Biochemist: How does the starting nanobody sit on its target, an AbrB family transcriptional regulator from Bifidobacteriaceae?

Target: MEAGGYPPGRAAYDGNPIVRAMAAGMPLPARMLRRLADDPDANVRLALARRPDLDAGLADDLSWDAEPMVRAAIAGRGDLDERVRARLSDDMDPLVLDALGLHDRATLARRLHPIRTEPKKGGLWR

Starting nanobody: QVQLVESGGGLVQPGRSLRLSCAASGYIPDDSAMAWYRQAPGKQRELVASIRGGGRITYADSVKGRFTISRDNGKNTVYLQMNSLKPEDTAVYYCNVNFTSYWGQGTQVTVSS

In silico complex, binder last:
């Protein structure tokens, strides 16, 4: 039952991260979502973190992501587990702190300890 | 709260190797993330590598294939094996736990011919 194009299960393995990021927002089996959480491209993991139906285990996993935009996407979720929220409240990154509503701390973080935020090769797609 | 002590830096020629260690004091859960950052003079601090207690590892593109991060489970210690060093790797290297704002003194790595 092909939808006349590119099925999400096949798209999740595409060599192009744009295609994989699109697939990360589509209906996929849980095992493929878990694989996408380990995708080398942060844009794919970010797309996963923004799923409205992300299960708690994947949300916890992505809350440890090295990319601050991914952690911030998790921090801003309305269904955020309290243990994860407490841990992220000590994050260094102003994006994460802003996502938690800790705006005064985010402002201080921007002034005192700026971390390089330049995009990787190919960049982060905002 | 958590204190971090980096070691293993030094002056080496291009193409050589160094192994950095970071000992963290205090309680650190086994599932915590540990990471290495570096800061060259006049530049912002940048992520080099991270490792989570589930084994998930991330590398900066500039170090992939040359650097290896590892940790001792339950021992609050993270390592960075740095092979094929280049002058561009010259920096102070810092470890970090859980991406918090707490930093140690760092260890200097200088790669010069």
């Amino acid at each position: 039952m092909e939808a006349g194009g590119y099925p999400p299960g096949r798209a999740a393995y595409d060599g192009n991260p744009i295609v994989r990021a699109m697939a990360a927002g589509m209906p996929l089996p849980a095992r493929m979502l878990r694989r996408l959480a380990d995708d080398p491209d942060a844009n794919v993991r970010l797309a996963l973190a923004r799923r409205p139906d992300l299960d708690a285990g994947l949300a916890d996993d992505l809350s440890w992501d090295a990319e601050p935009m991914v952690r911030a996407a998790i921090a801003g979720r309305g269904d955020l587990d309290e243990r994860v929220r407490a841990r992220l409240s000590d994050d260094m990154d102003p994006l994460v702190l802003d996502a938690l509503g800790l705006h005064d701390r985010a402002t201080l973080a921007r002034r005192l300890h700026p971390i390089r935020t330049e995009p990787k090769k190919g960049g982060l797609w905002r | 709260q958590v204190q971090l002590v980096e070691s293993g830096g030094g002056l080496v020629q291009p193409g050589r190797s160094l192994r950095l260690s970071c000992a963290a004091s205090g309680y650190i859960p086994d599932d915590s993330a540990m990471a290495w950052y570096r800061q060259a003079p006049g530049k912002q601090r940048e992520l080099v590598a991270s490792i989570r207690g589930g084994g998930r590892i991330t590398y900066a593109d500039s170090v992939k294939g040359r650097f290896t991060i590892s940790r001792d489970n339950g021992k609050n210690t993270v390592y960075l094996q740095m092979n094929s060093l280049k002058p561009e790797d010259t920096a102070v290297y810092y470890c970090n736990v859980n991406f918090t704002s707490y930093w140690g003194q760092g260890t200097q790595v200088t790669v010069s011919s």

Structural biologist: All structures and outcomes here are computed predictions, untested by experiment. Numbering is sequential along each chain. The binder's Ala33, Arg52 and Asn98 gather around target Trp64, while CDR2's Arg52 and Arg56 form salt bridges with target Asp61 and Asp38. CDR3 reaches across to target Asp90 and Met92, and the framework meets target Met92, Ile115 and Arg116. Each variant is built on, and compared with, the best design so far, the reference.

Biochemist: Binder Arg52 also hydrogen-bonds to the backbone of target Asp61. Is the binder improved by p.Arg52Pro?

Structural biologist: It appears not; predicted binding is far worse. No reliable pose emerges, so new contacts are unknown. Proline cannot form the salt bridge and may distort CDR2.

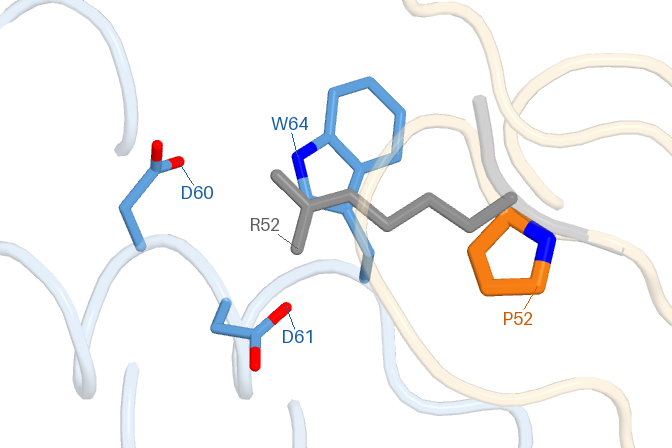
The p.Arg52Pro mutation overlaid on the reference pose, with the old side chain gray, the new orange, and target Asp60, Asp61 and Trp64 blue. Dashes in these pictures mark polar contacts in a single prediction; the text goes by what most predictions agree on, which may be fewer bonds.

Biochemist: Binder Ser50 grazes target Ala66, and Asn98 rests on target Trp64. Is p.Ser50Tyr with p.Asn98Leu favourable?

Structural biologist: No, it is predicted to be very unfavourable, with no clear placement. Tyrosine may crowd the interface and leucine removes a polar group, but their effects cannot be separated here.

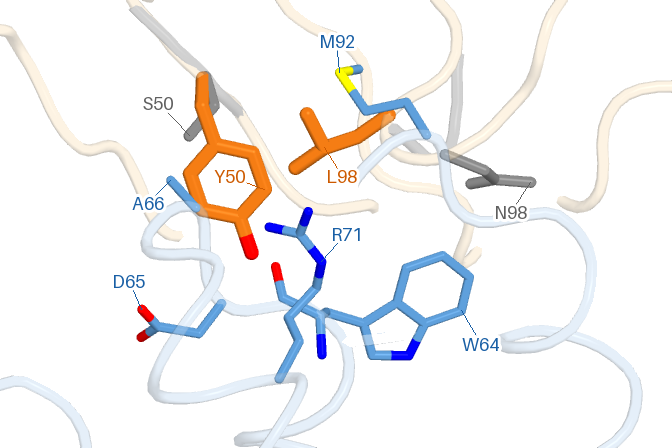
Overlay of p.Ser50Tyr and p.Asn98Leu near target Trp64 and Ala66.

Biochemist: Should I expect p.Asn98Val alone, at that Trp64 contact, to leave binding intact or change it?

Structural biologist: Expect a large change for the worse. The binder's position becomes uncertain. Valine is close in size, so its branching or lack of an amide may be responsible.

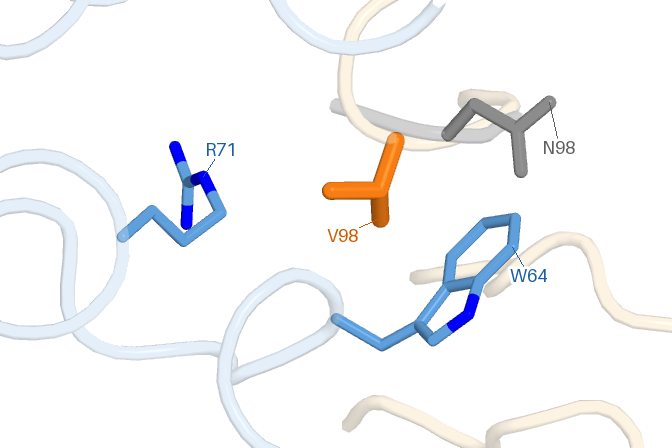
Overlay of p.Asn98Val near target Trp64 and Arg71.

Biochemist: Binder Phe99 lies against target Asp65, Ala66 and Arg71, with a backbone hydrogen bond to Met92. Does p.Phe99Arg make the association less stable?

Structural biologist: Yes, much less stable in the prediction, with no dependable pose. Despite the nearby aspartates, a flexible cation probably fits poorly where a flat ring lay beside target Arg71.

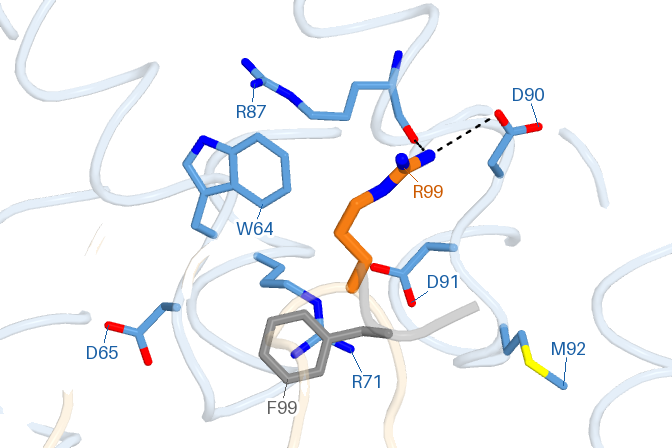
The p.Phe99Arg mutation among target Asp65, Arg71 and Met92.

Biochemist: In CDR3, Thr100 contacts target Asp90 and Ser101 contacts target Met92. If we make p.Thr100Gly and p.Ser101Gln, do we lose affinity?

Structural biologist: Yes, predicted affinity falls sharply, and the contacts are unresolved. Glycine could loosen the loop, or glutamine could be too long; neither is tested alone.

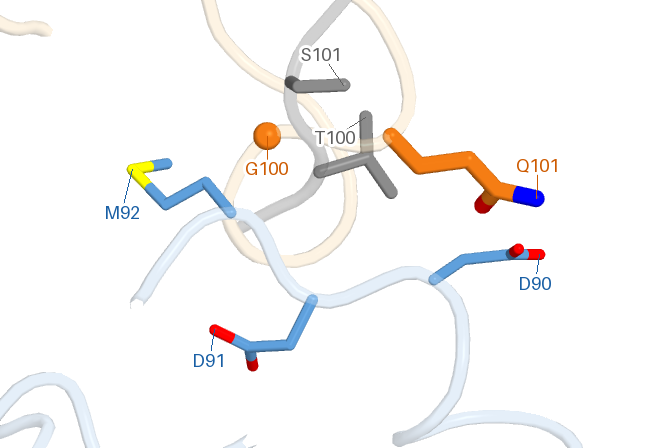
Overlay of p.Thr100Gly and p.Ser101Gln near target Asp90 and Met92.

Biochemist: Is the binder improved by p.Arg52His with p.Phe99Arg, replacing the partner of target Asp61 and the ring beside target Arg71?

Structural biologist: It appears not; modelled binding is far worse, without a credible pose. The p.Phe99Arg mutation is already damaging alone, so histidine's share is unknown.

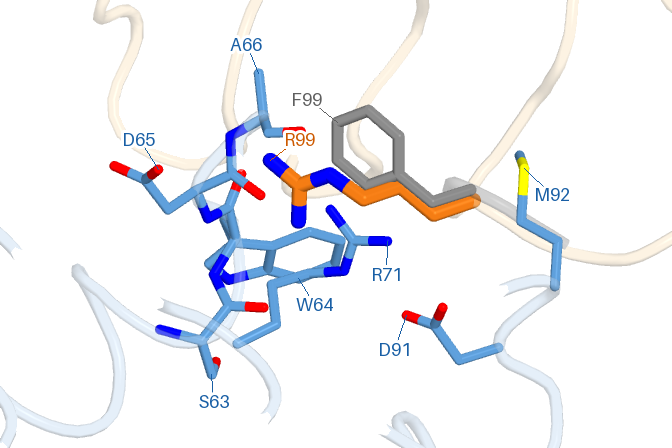
Overlay of p.Phe99Arg near target Asp65, Ala66 and Arg71.

Biochemist: Is p.Arg56Thr with p.Phe99Ile favourable? The arginine pairs with target Asp38, and the ring covers target Ala66 and its neighbours.

Structural biologist: No, the prediction is strongly unfavourable and leaves the docking unclear. Threonine lacks the charge, and isoleucine, though hydrophobic, lacks the flat shape. Either could matter.

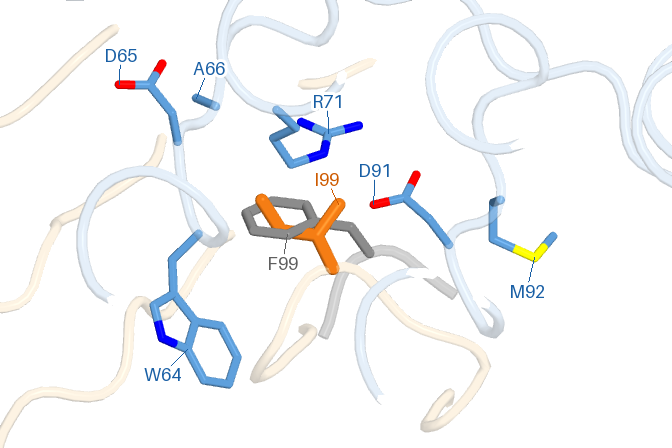
The p.Phe99Ile mutation among target Asp65, Ala66 and Arg71.

Biochemist: Should I expect p.Arg56Ala alone, at the bridge to target Asp38, to leave binding intact?

Structural biologist: Expect it to become much worse. No convincing complex forms, which suggests that this charge pair helps position CDR2 on an acidic surface.

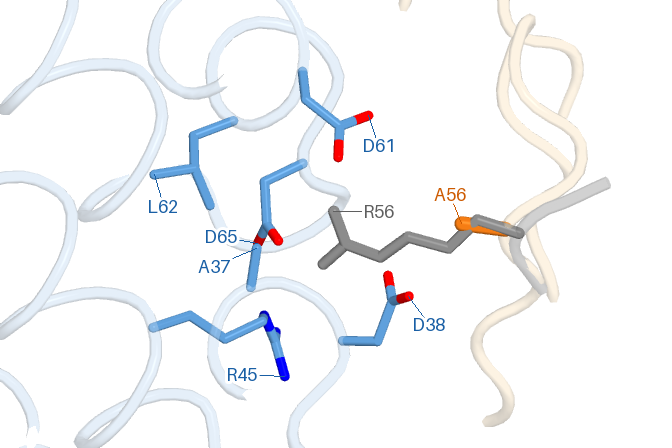
Overlay of p.Arg56Ala near target Asp38, Asp61 and Asp65.

Biochemist: Ser32 in CDR1 only brushes target Trp64. Does p.Ser32Gly make the association less stable?

Structural biologist: No, it is predicted to become more stable, and this variant becomes the reference. Gly32 still just brushes Trp64. Binder Phe99 gains packing against target Met92, while binder Arg45 loses its packing against target Ile115. Glycine may let CDR1 settle differently, though the local contacts don't explain the gain.

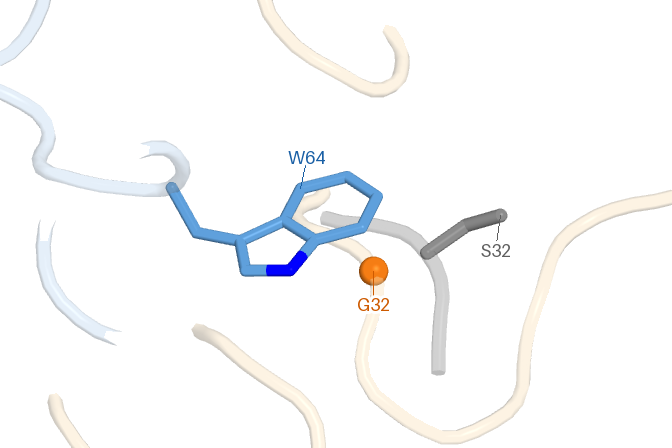
The p.Ser32Gly mutation beside target Trp64.

Biochemist: Binder Asn98 and Thr100 meet target Trp64 and Asp90, respectively. If we make p.Asn98Gly and p.Thr100Pro, do we lose affinity?

Structural biologist: Yes, computed affinity drops steeply, with no trustworthy pose. Adding flexibility on one side of binder Phe99 and rigidity on the other may reshape CDR3.

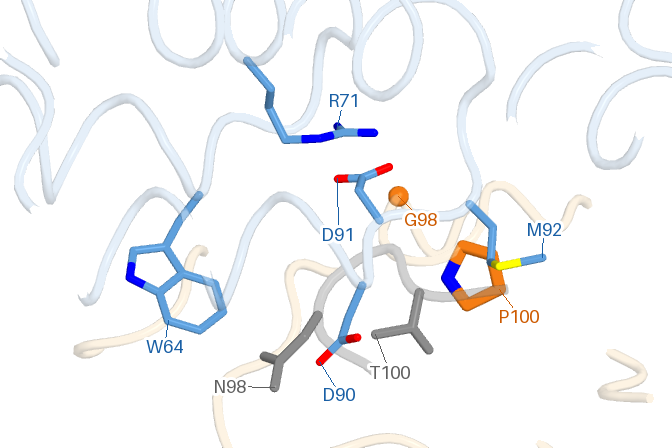
The p.Asn98Gly and p.Thr100Pro mutations near target Trp64 and Asp90.

Biochemist: Is the binder improved by p.Asn98Gln, lengthening the amide side chain against target Trp64?

Structural biologist: It appears not; predicted binding worsens greatly, and the placement is uncertain. The amide alone seems insufficient, so asparagine's reach or backbone preferences probably count.

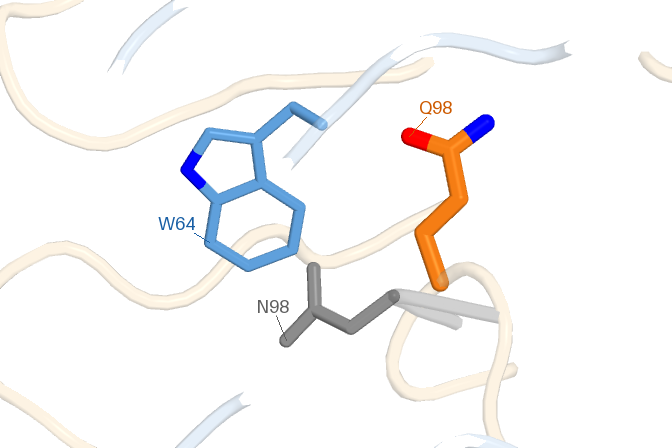
The p.Asn98Gln mutation beside target Trp64.

Biochemist: Binder Gly32 makes marginal contact with target Trp64. Is p.Gly32Val favourable?

Structural biologist: No, it is modelled as highly unfavourable, with no settled pose. With glycine ahead of serine and valine far behind glycine, this position seems to favour smallness or backbone freedom.

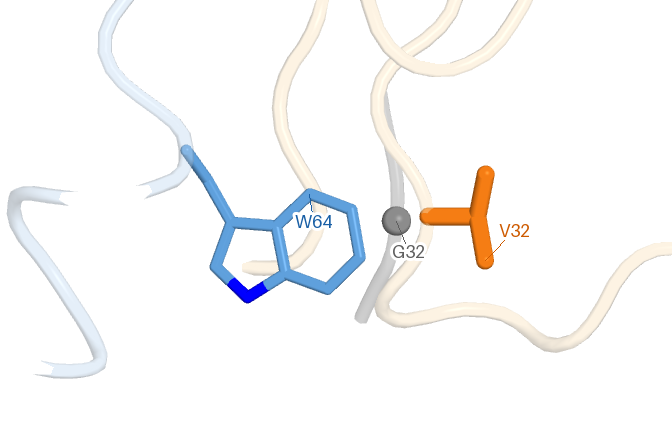
Overlay of p.Gly32Val beside target Trp64.

Biochemist: Binder Asn96 scarcely reaches target Met92. Should I expect p.Asn96Ser to leave binding intact or change it?

Structural biologist: Expect a change, much for the worse. The binder cannot be placed reliably. So faint a contact doesn't explain that; perhaps Asn96 supports the shape of CDR3.

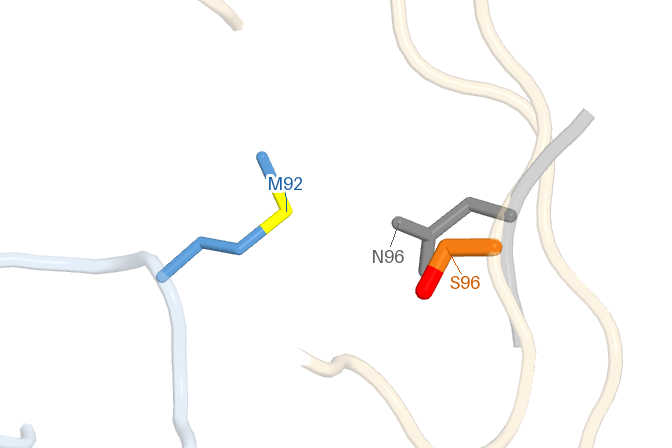
The p.Asn96Ser mutation beside target Met92.

Biochemist: Binder Arg52 pairs with target Asp61 and, like Asn98, leans on target Trp64. Do p.Arg52Lys and p.Asn98Arg make the association less stable?

Structural biologist: Yes, far less stable as modelled, with no defined interface. Lysine keeps the charge but loses the flat guanidinium group, and arginine may be too large at 98. Neither can be singled out.

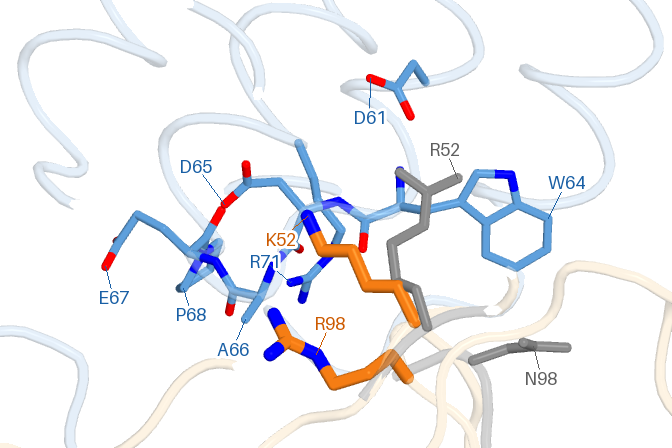
Overlay of p.Arg52Lys and p.Asn98Arg near target Asp61 and Trp64.

Biochemist: In the reference, binder Ala33 only skims target Trp64, and Ser101 shares a backbone hydrogen bond with target Asp90. If we make p.Ala33Leu and p.Ser101Asn, do we lose affinity?

Structural biologist: No, we gain predicted affinity, and both mutations join Gly32 in the reference. Leu33 packs against target Trp64, and Asn101 against target Met92 in place of that hydrogen bond. Binder Asp31 no longer sits near the like charge of target Asp60, while binder Arg56 loses packing against target Asp38 but keeps the salt bridge. Better coverage of the tryptophan is a plausible reason, although neither mutation is isolated.

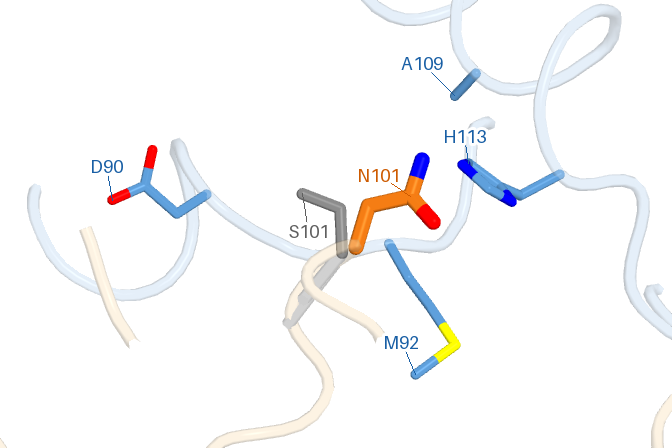
The p.Ser101Asn mutation near target Asp90, Met92 and His113.

Biochemist: With binder Leu33 now against target Trp64, is the binder improved by p.Leu33Phe?

Structural biologist: It appears not; predicted binding is far worse. Phe33 touches both Trp64 and Ala66 on the target, but binder Thr100 loses its packing against target Asp90. The larger ring may shift the binder at CDR3's expense.

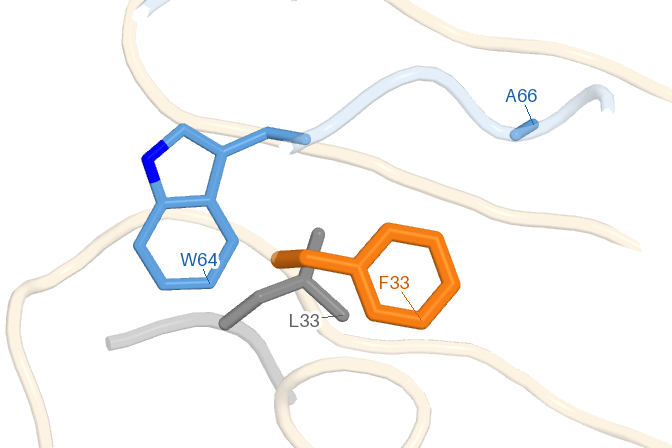
The p.Leu33Phe mutation beside target Trp64 and Ala66.

Biochemist: Is p.Leu33Phe favourable together with p.Thr100Ile, changing the contacts with both target Trp64 and Asp90?

Structural biologist: No, the pair is predicted to be very unfavourable, and its pose is unreliable. Phenylalanine could account for that alone; isoleucine, which is nonpolar where the target is acidic, brings no rescue.

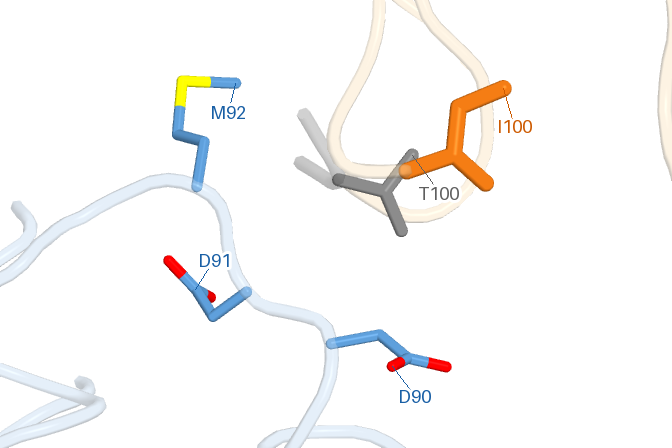
Overlay of p.Thr100Ile near target Asp90, Asp91 and Met92.

Biochemist: Binder Tyr102 lightly touches target Asp90. Should I expect p.Tyr102Arg to leave binding intact or change it?

Structural biologist: Expect it to stay about the same, so the reference keeps tyrosine. Arg102 finds no persistent target contact, suggesting that this position lies at the edge of the interface.

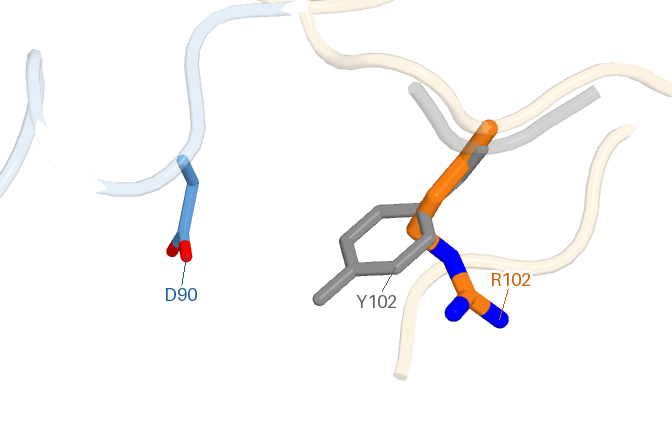
The p.Tyr102Arg mutation near target Asp90.

Biochemist: Which design comes out best overall?

Structural biologist: The one carrying p.Ser32Gly, p.Ala33Leu and p.Ser101Asn. It is predicted to bind better than the start, with moderate confidence in its interface.

Final nanobody: QVQLVESGGGLVQPGRSLRLSCAASGYIPDDGLMAWYRQAPGKQRELVASIRGGGRITYADSVKGRFTISRDNGKNTVYLQMNSLKPEDTAVYYCNVNFTNYWGQGTQVTVSS

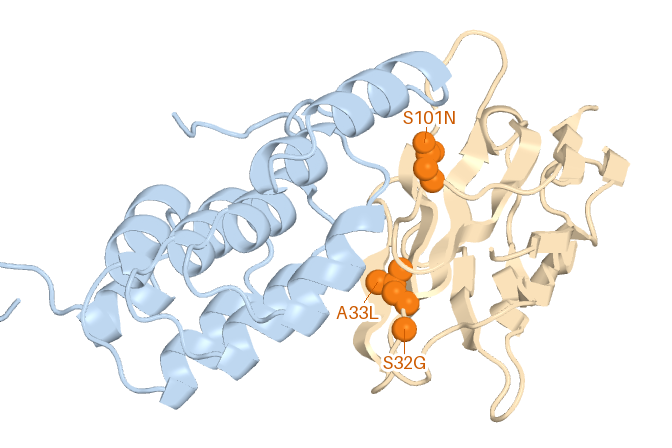
The final complex, with the target pale blue, the binder pale orange and the side chains that differ from the start as orange spheres.

Biochemist: What does this target want from a binder?

Structural biologist: The predictions favour a close fit around target Trp64, supplied by binder Leu33, Arg52 and Asn98, with glycine nearby at 32. They favour arginines at 52 and 56 facing target Asp61 and Asp38. In CDR3, they favour aromatic Phe99 against target Asp65, Ala66, Arg71 and Met92, followed by compact, polar Thr100 and Asn101. Framework Tyr37 and Trp103 also cover target Met92, though neither is varied.

On the binder, they argue against removing either CDR2 arginine, replacing Asn96 or Asn98, or putting a positive charge at 99, valine at 32 or phenylalanine at 33. Position 102 appears to tolerate arginine, but elsewhere even a residue that hardly meets the target can matter, probably through the shape of its loop.